# Designing a minibinder against a DHHA1 domain protein

This site on a DHHA1 domain protein posed a problem of mixed chemistry. Its helices, strands and loops presented aromatic and aliphatic side chains alongside charged ones, and a binder had to cover the oily surface without stranding polar groups away from water. All structures and binding effects described here were predicted by computation, and none was measured in a laboratory.

Target sequence: MTIHHLSHTDLDGYGAQVITNHYFKNVKFYNSNYGKEIDEKFDQILAQISDKSVAQTQSNLISEQNGNSQNASENRGEGEAAKNDEKALILITDLNLTVEQCEAYEKAIANKNAKILLLDHHQSGVECASKFSWYFLDSSRCSTKITHDFFAKIYGVDASLNHFSDVVNAVDIWLKEDVNFEMGKVGLGLVANAKEINKTMFEAENSRYLFYLIERAREFFDAGDDYVGLDEAIFGFKKDFFKEDKNDTLSNLISAFVVKKLSEEKDKFSIKYNDLNGILTYNIGNTSVIGNDFLVANPDIDFFIDVTSKKTLSFRANGKVDVSLMAKNLVGGGGHVNASGGLFAGFKDSFSYENVKAQITDLITKKTILQG

Starting binder, 74 residues: MNIENMDDVRIYAGILLAEVYDRYQSFEDKESPEARRIYKLFLEVNSFFLEITTFDVDFEKAKAYLLKLVREAQ

Folding the sequences together gives this model.
Amino acid sequence: MTIHHLSHTDLDGYGAQVITNHYFKNVKFYNSNYGKEIDEKFDQILAQISDKSVAQTQSNLISEQNGNSQNASENRGEGEAAKNDEKALILITDLNLTVEQCEAYEKAIANKNAKILLLDHHQSGVECASKFSWYFLDSSRCSTKITHDFFAKIYGVDASLNHFSDVVNAVDIWLKEDVNFEMGKVGLGLVANAKEINKTMFEAENSRYLFYLIERAREFFDAGDDYVGLDEAIFGFKKDFFKEDKNDTLSNLISAFVVKKLSEEKDKFSIKYNDLNGILTYNIGNTSVIGNDFLVANPDIDFFIDVTSKKTLSFRANGKVDVSLMAKNLVGGGGHVNASGGLFAGFKDSFSYENVKAQITDLITKKTILQG
Amino acid sequence: MNIENMDDVRIYAGILLAEVYDRYQSFEDKESPEARRIYKLFLEVNSFFLEITTFDVDFEKAKAYLLKLVREAQ
Repeated sequence: MTIHHLSHTDLDGYGAQVITNHYFKNVKFYNSNYGKEIDEKFDQILAQISDKSVAQTQSNLISEQNGNSQNASENRGEGEAAKNDEKALILITDLNLTVEQCEAYEKAIANKNAKILLLDHHQSGVECASKFSWYFLDSSRCSTKITHDFFAKIYGVDASLNHFSDVVNAVDIWLKEDVNFEMGKVGLGLVANAKEINKTMFEAENSRYLFYLIERAREFFDAGDDYVGLDEAIFGFKKDFFKEDKNDTLSNLISAFVVKKLSEEKDKFSIKYNDLNGILTYNIGNTSVIGNDFLVANPDIDFFIDVTSKKTLSFRANGKVDVSLMAKNLVGGGGHVNASGGLFAGFKDSFSYENVKAQITDLITKKTILQG
Repeated sequence: MNIENMDDVRIYAGILLAEVYDRYQSFEDKESPEARRIYKLFLEVNSFFLEITTFDVDFEKAKAYLLKLVREAQ
């Protein structure tokens, strides 16, 4: 069974995923803020799950072939059954849904080889918990503790997670008198401030980074109540994640990381402006540093554009293209030949990089004359 | 109570879930200590039922946990 674990972006949200990661190996992780982003993540998950009719047909074919052969083969249908007939679980933690969302999700999975399970503690979910059997609500505990207790019933208690679950619980449900409360507040801040990797562009890398930070923090949780020491150590944890062989400023380490990822995945992030090749990013942060570092490292790329959720476009070039003219043509903006910007008033913010890219591509097409 | 396989565990867990839920709903004062105890038991039975109907679980472990819940429901 493949688990698709969708959770919130706070300490409790990632905390529930730390629990799942300790109990299961075949898990994919997704993080969402509240509202419509949940729907987009749910649709992303659904696109990876086979229909029941396709899964049933493939299962019947595999069973028929495997019934005649057997033994001595590592591909004895187990690999093929896991690939073709494996049921998926959509596990949702630390996110509350509306009744309308629950109805839509139930309908959406009706023809999928999947089940849905929700474990949450938000009191606004009371109606959903009464209407939908897969919606489990316990408002007395954080979602991390619910998730640990849930798996522990059958798979056994993982004692290494007990203290972690208590620390997350103390801060998430605000147990001010709990001995773990102060340590929990540091953990809450650690996750809330971990913005170095853009979740929309680099979902897997962001997930790995948050798990890394939480696992480093757990070493402090286990070592005692030195919450001031944890607070002091956080900056070092961040640098340790991004440095490979050589230390540098955190800003330079982040830029090197982002440039490496963009360089490895140029096709995913590529855009065109007439015959010019560019890269598009979304809320990348320090565009001046990252854009320049990228263009220096990739002389085959002519320009760099970042679009923000505030509808701003930031353009960078490295002597080959006048991006002030590009900004003027696209959005009535301007600037310098190597650094320009403007407002894309028609931009609709999105939780999907592909949607963001489609909007910028459409803008470019409309503002340029493209002939094959 | 004849529990020979996981299907039996699921059937009896579902029956227990319904019984504990109905018992909780029958309290006039849902804030009483006994009503609160039954609600906690409902949460545990519901969580267990979801686990055994969602995941492939070991029969002997599931049977043992069901019997524990049945005893707690007395």

The binder met the target through its second helix, the following loop and part of its third helix. Each mutant was built on the best design so far, the incumbent, and compared with it.

## The second helix and its loop

The first mutant combined T54→E and F55→Q. The binder's T54 had rested against target L89, and its F55 among target M1, F24, L89, F150 and F151. Under these replacements, predicted affinity moved sharply downward. No reliable bound arrangement emerged. Putting polar groups into a hydrophobic cluster was probably costly, although the two effects could not be separated.

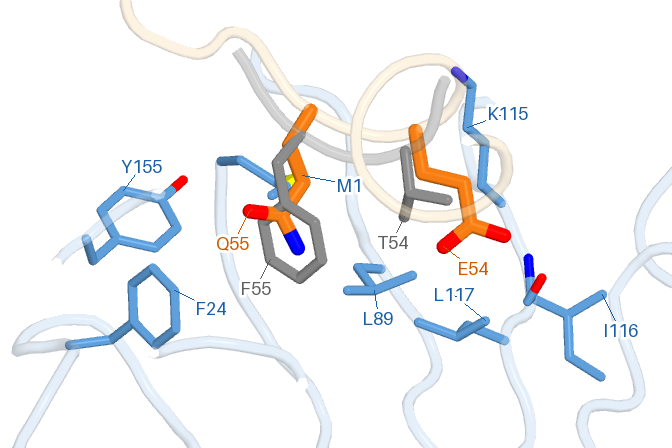
T54→E and F55→Q, laid onto the earlier pose near target M1, F24 and L89, with old side chains gray, new ones orange and target residues blue. In every panel, a dashed line is a polar contact in that particular model; the discussion ignores those that don't recur across predictions.

Next came N46→K, at a binder position that had touched target F136. Predicted binding improved. The lysine kept that contact and added hydrogen bonds to the target backbone at A129 and Y135. Its length probably let the amino group reach carbonyl oxygens that asparagine could not. This mutant became the incumbent.

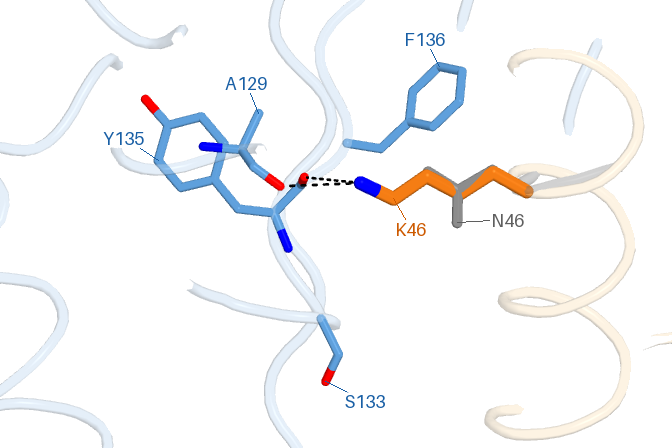
N46→K with target A129, Y135 and F136.

T53→N and D56→P followed together. The binder's T53 and D56 had formed backbone hydrogen bonds with target K115 and Y155, respectively. The computed call for the pair was better. Both bonds survived, and binder F55 gained contact with target Y155. Proline may have stiffened the loop in a useful shape, but neither replacement was tested alone. Both were carried into the new incumbent.

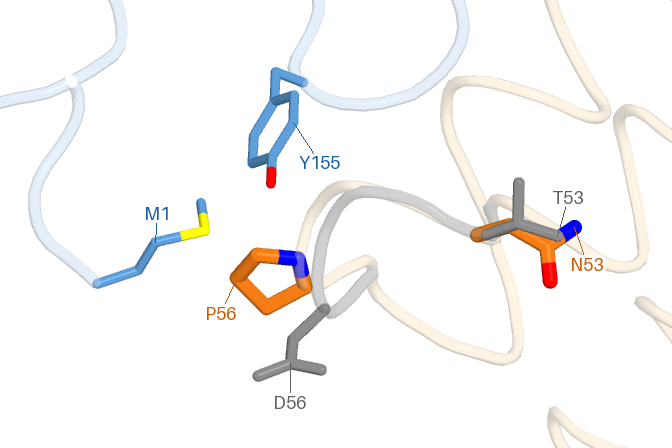
T53→N and D56→P, shown with target M1 and Y155.

## The flanks and the surface around target K153

Another mutant paired L43→Y with K61→E. Binder L43 had lain against target F136 and D138, and binder K61 against target I154. When these were introduced, the model showed much looser binding. The tyrosine retained only F136, and the glutamate hardly reached I154. Among other shifts, binder K46 lost its bond to target A129, and binder E51 lost a salt bridge that the incumbent made with target K153. Either replacement could have unsettled the helix, and neither was kept.

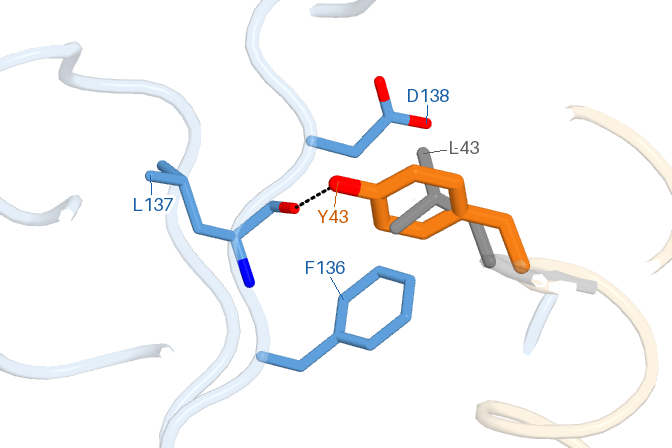
L43→Y beside target F136, L137 and D138.

E51→R reversed the charge of that bridging binder residue, which had also touched target F150 and I154. Predicted affinity moved downward. Arginine lay against F150, K153 and I154 but could not form the bridge. Binder S47 lost its hydrogen bond to K153, and binder F48 lost touch with K153 and I154. Placing one positive charge beside another probably disturbed this patch, and the incumbent stayed.

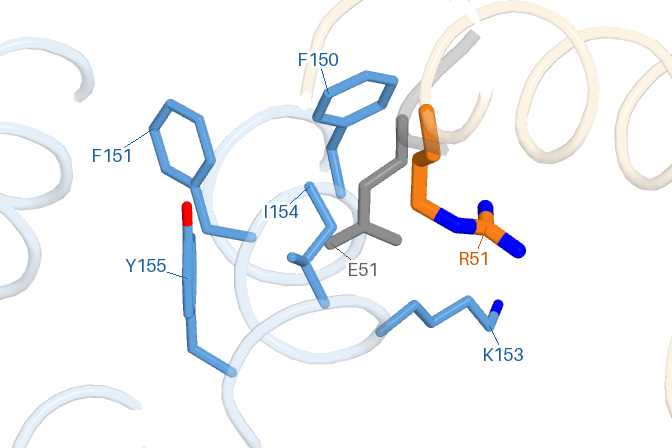
E51→R with target F150, K153 and I154.

On the binder's third helix, Y65→E replaced a ring that had leaned on target K153. Modelled binding worsened greatly. The glutamate formed a salt bridge with K153, as did binder E44, while binder S47 and E51 lost their polar links to it. The lysine seemed to have exchanged partners, and the new ion pairs apparently did not make up for the old arrangement and the missing ring.

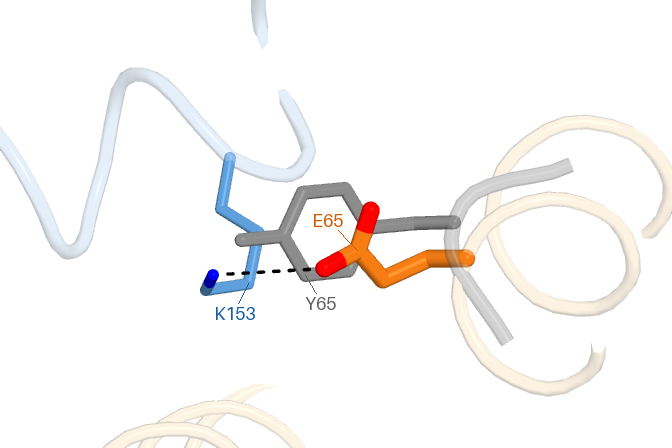
Y65→E next to target K153.

## The loop and the hydrophobic cluster

I52→M was combined with F55→I. Binder I52 had only grazed target I154, whereas F55 in the incumbent reached target M1, F24, L89, L117, F150, F151 and Y155. The predicted call was far worse. Methionine found no lasting partner, and isoleucine retained just M1, F151 and Y155, with binder P56 now also touching M1. A smaller, branched side chain probably could not span the cluster, though I52→M may have contributed.

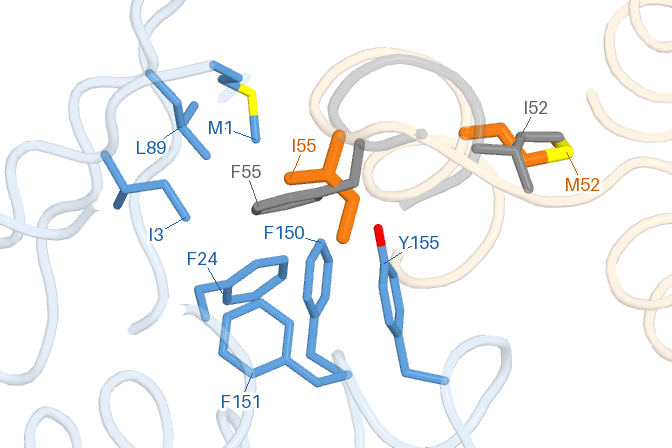
I52→M and F55→I, with target residues including M1, F24, F150 and F151.

E44→D and F55→Y then shortened a binder side chain at the fringe of target K153 and added a hydroxyl to the ring in that same cluster. With both introduced, the prediction was much looser binding. Aspartate remained marginal. Tyrosine lost target F24, L117 and F151, while binder L50 and T54 lost target F136 and L89, respectively. The hydroxyl may have been hard to bury, although its effect was not isolated.

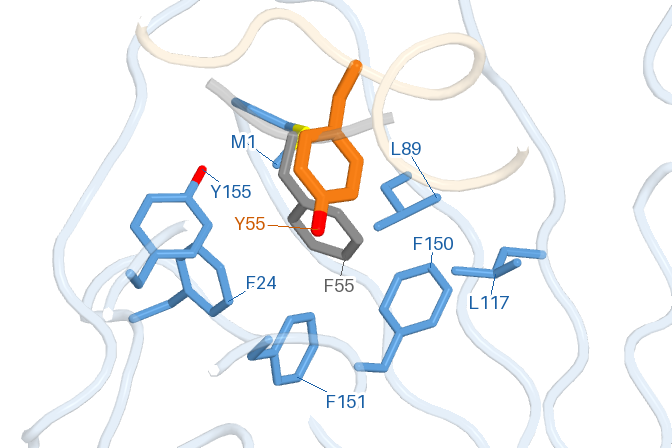
F55→Y among target M1, F24, L89, L117, F150, F151 and Y155.

## The two ends of the second helix

L43→W and P56→I were made together. Binder L43 had contacted target F136 and D138, and the backbone of P56 had bonded to target Y155. Under this pair, computed affinity fell steeply. Tryptophan traded D138 for L137, and isoleucine preserved the backbone bond, but binder F55 lost target F150 and Y155. As in the L43→Y mutant, binder K46 lost target A129. This suggested that large rings fitted poorly at position 43, though both mutants carried a second replacement.

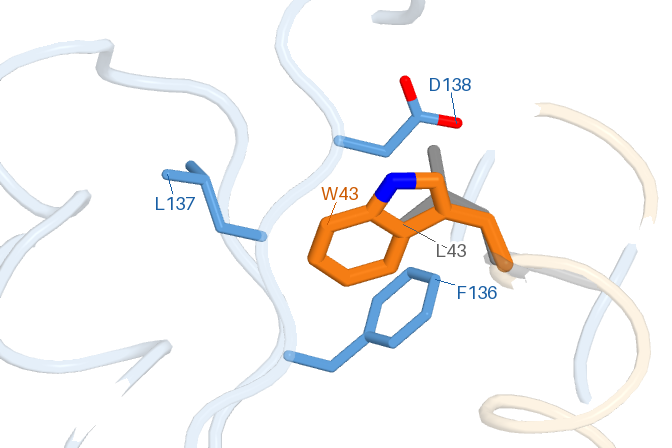
L43→W beside target F136, L137 and D138.

F55→S with P56→Y altered the binder's ring in the hydrophobic cluster and its neighbor, which bonded to target Y155. Predicted binding worsened severely. The model could not place this mutant with confidence. Serine presumably left the cluster uncovered, and removing proline may also have loosened the loop.

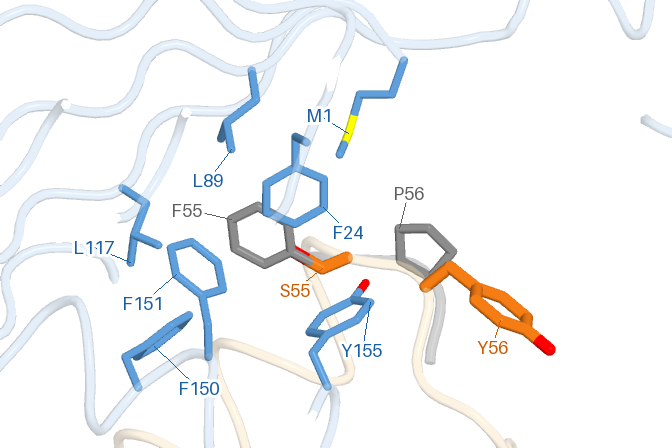
F55→S and P56→Y, laid onto the earlier pose near target F24, F150, F151 and Y155.

## From mid-helix back to the loop

S47→A removed a hydroxyl from a binder residue that had touched target F136 and hydrogen-bonded to target K153. The computed call was essentially no difference. Alanine gave up the bond but contacted both F136 and F150 on the target, so a little nonpolar contact may have offset the loss. The incumbent kept its serine.

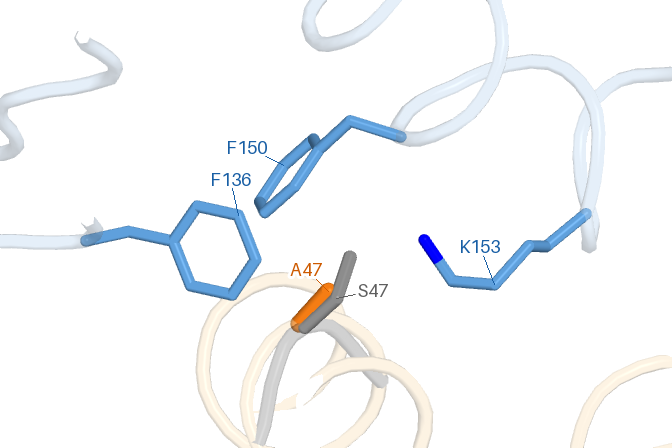
S47→A with target F136, F150 and K153.

F48→A removed a binder ring that had lain across target K153 and I154. Once it was introduced, the model showed far looser binding. Alanine made no persistent contact. The binder also lost the E51 bridge to target K153, the F55 contact with target F150 and the P56 bond to target Y155. The ring probably supported its neighbors as well as covering the target.

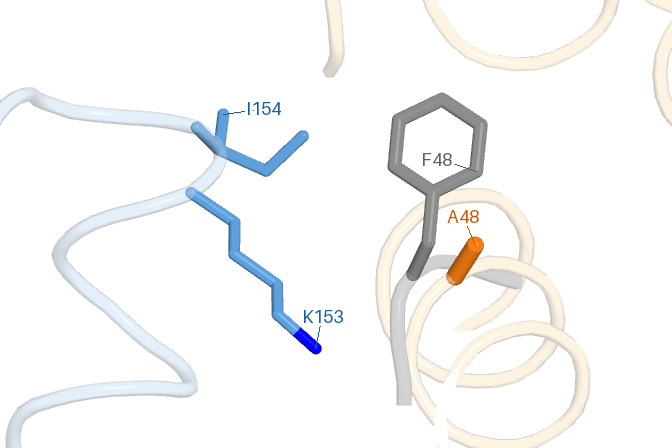
F48→A near target K153 and I154.

D58→Y changed a binder loop residue that had merely brushed target I154. Under it, predicted affinity moved far downward. Tyrosine had no stable contact with the target, binder S47 gained target F150, and the bridge from binder E51 to target K153 disappeared. These changes did not explain so large a drop.

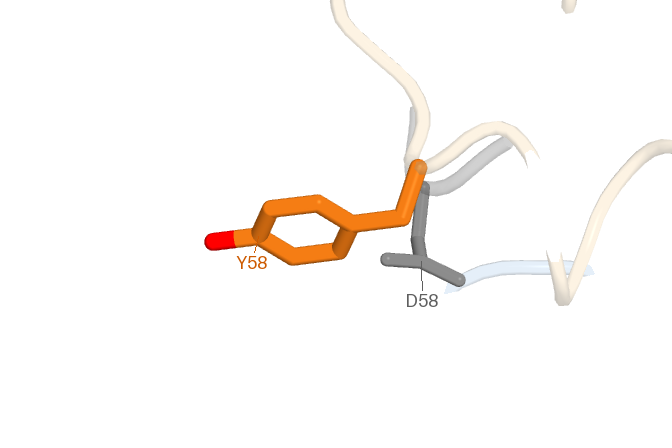
D58→Y, with no target residue close enough to be drawn.

L50→P was paired with F55→R. Binder L50 had covered target L117, F136 and F150, adjoining the cluster occupied by F55. Modelled binding worsened drastically. No dependable complex was obtained. Proline probably disrupted the helix and arginine brought charge to an oily surface, either of which might have been enough.

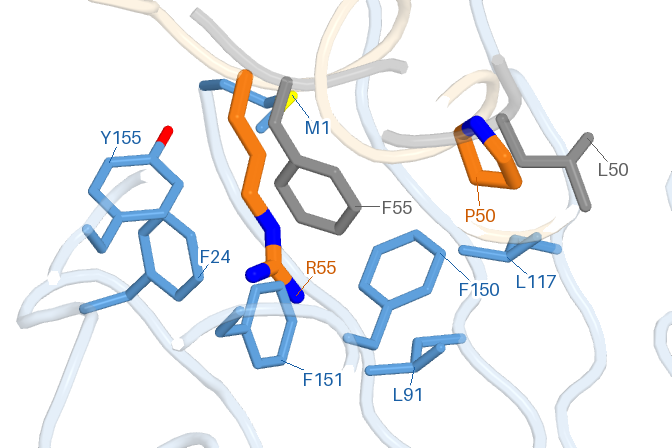
L50→P and F55→R, laid onto the earlier pose near target F24, L117, F150 and F151.

## What the target asked of a binder

The best design carried N46→K, T53→N and D56→P. It was predicted to bind far better than the starting binder, and its interface was modelled with confidence.

Final sequence: MNIENMDDVRIYAGILLAEVYDRYQSFEDKESPEARRIYKLFLEVKSFFLEINTFPVDFEKAKAYLLKLVREAQ

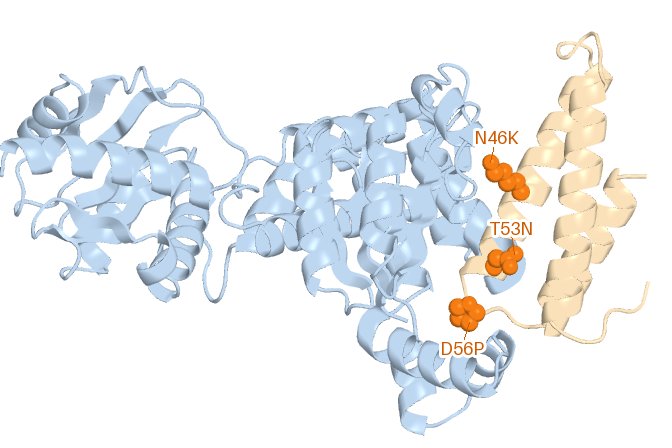
The final complex, with the target pale blue, the binder pale orange and the side chains that differ from the start as orange spheres.

The predictions favored a hydrophobic center, with binder F55 in the cluster around target F24, F150 and F151, flanked by L50 and T54. Every mutant lacking that phenylalanine fared far worse, although each had another replacement too. Binder L43 lay against target F136, and a long, positive K46 reached the target backbone at A129. Around target K153 and I154, the predictions favored rings at binder positions 48 and 65 and an acid at 51, while position 47 accepted serine or alanine. In and beside the loop, they favored N53 and P56 as a pair, and aspartate over tyrosine at 58.

They argued against polar or undersized side chains at binder position 55 and against a positive charge at 51. Less firmly, they discouraged bulky rings at 43 and proline in the middle of the second helix. A new salt bridge did not ensure better predicted binding when it displaced existing interactions.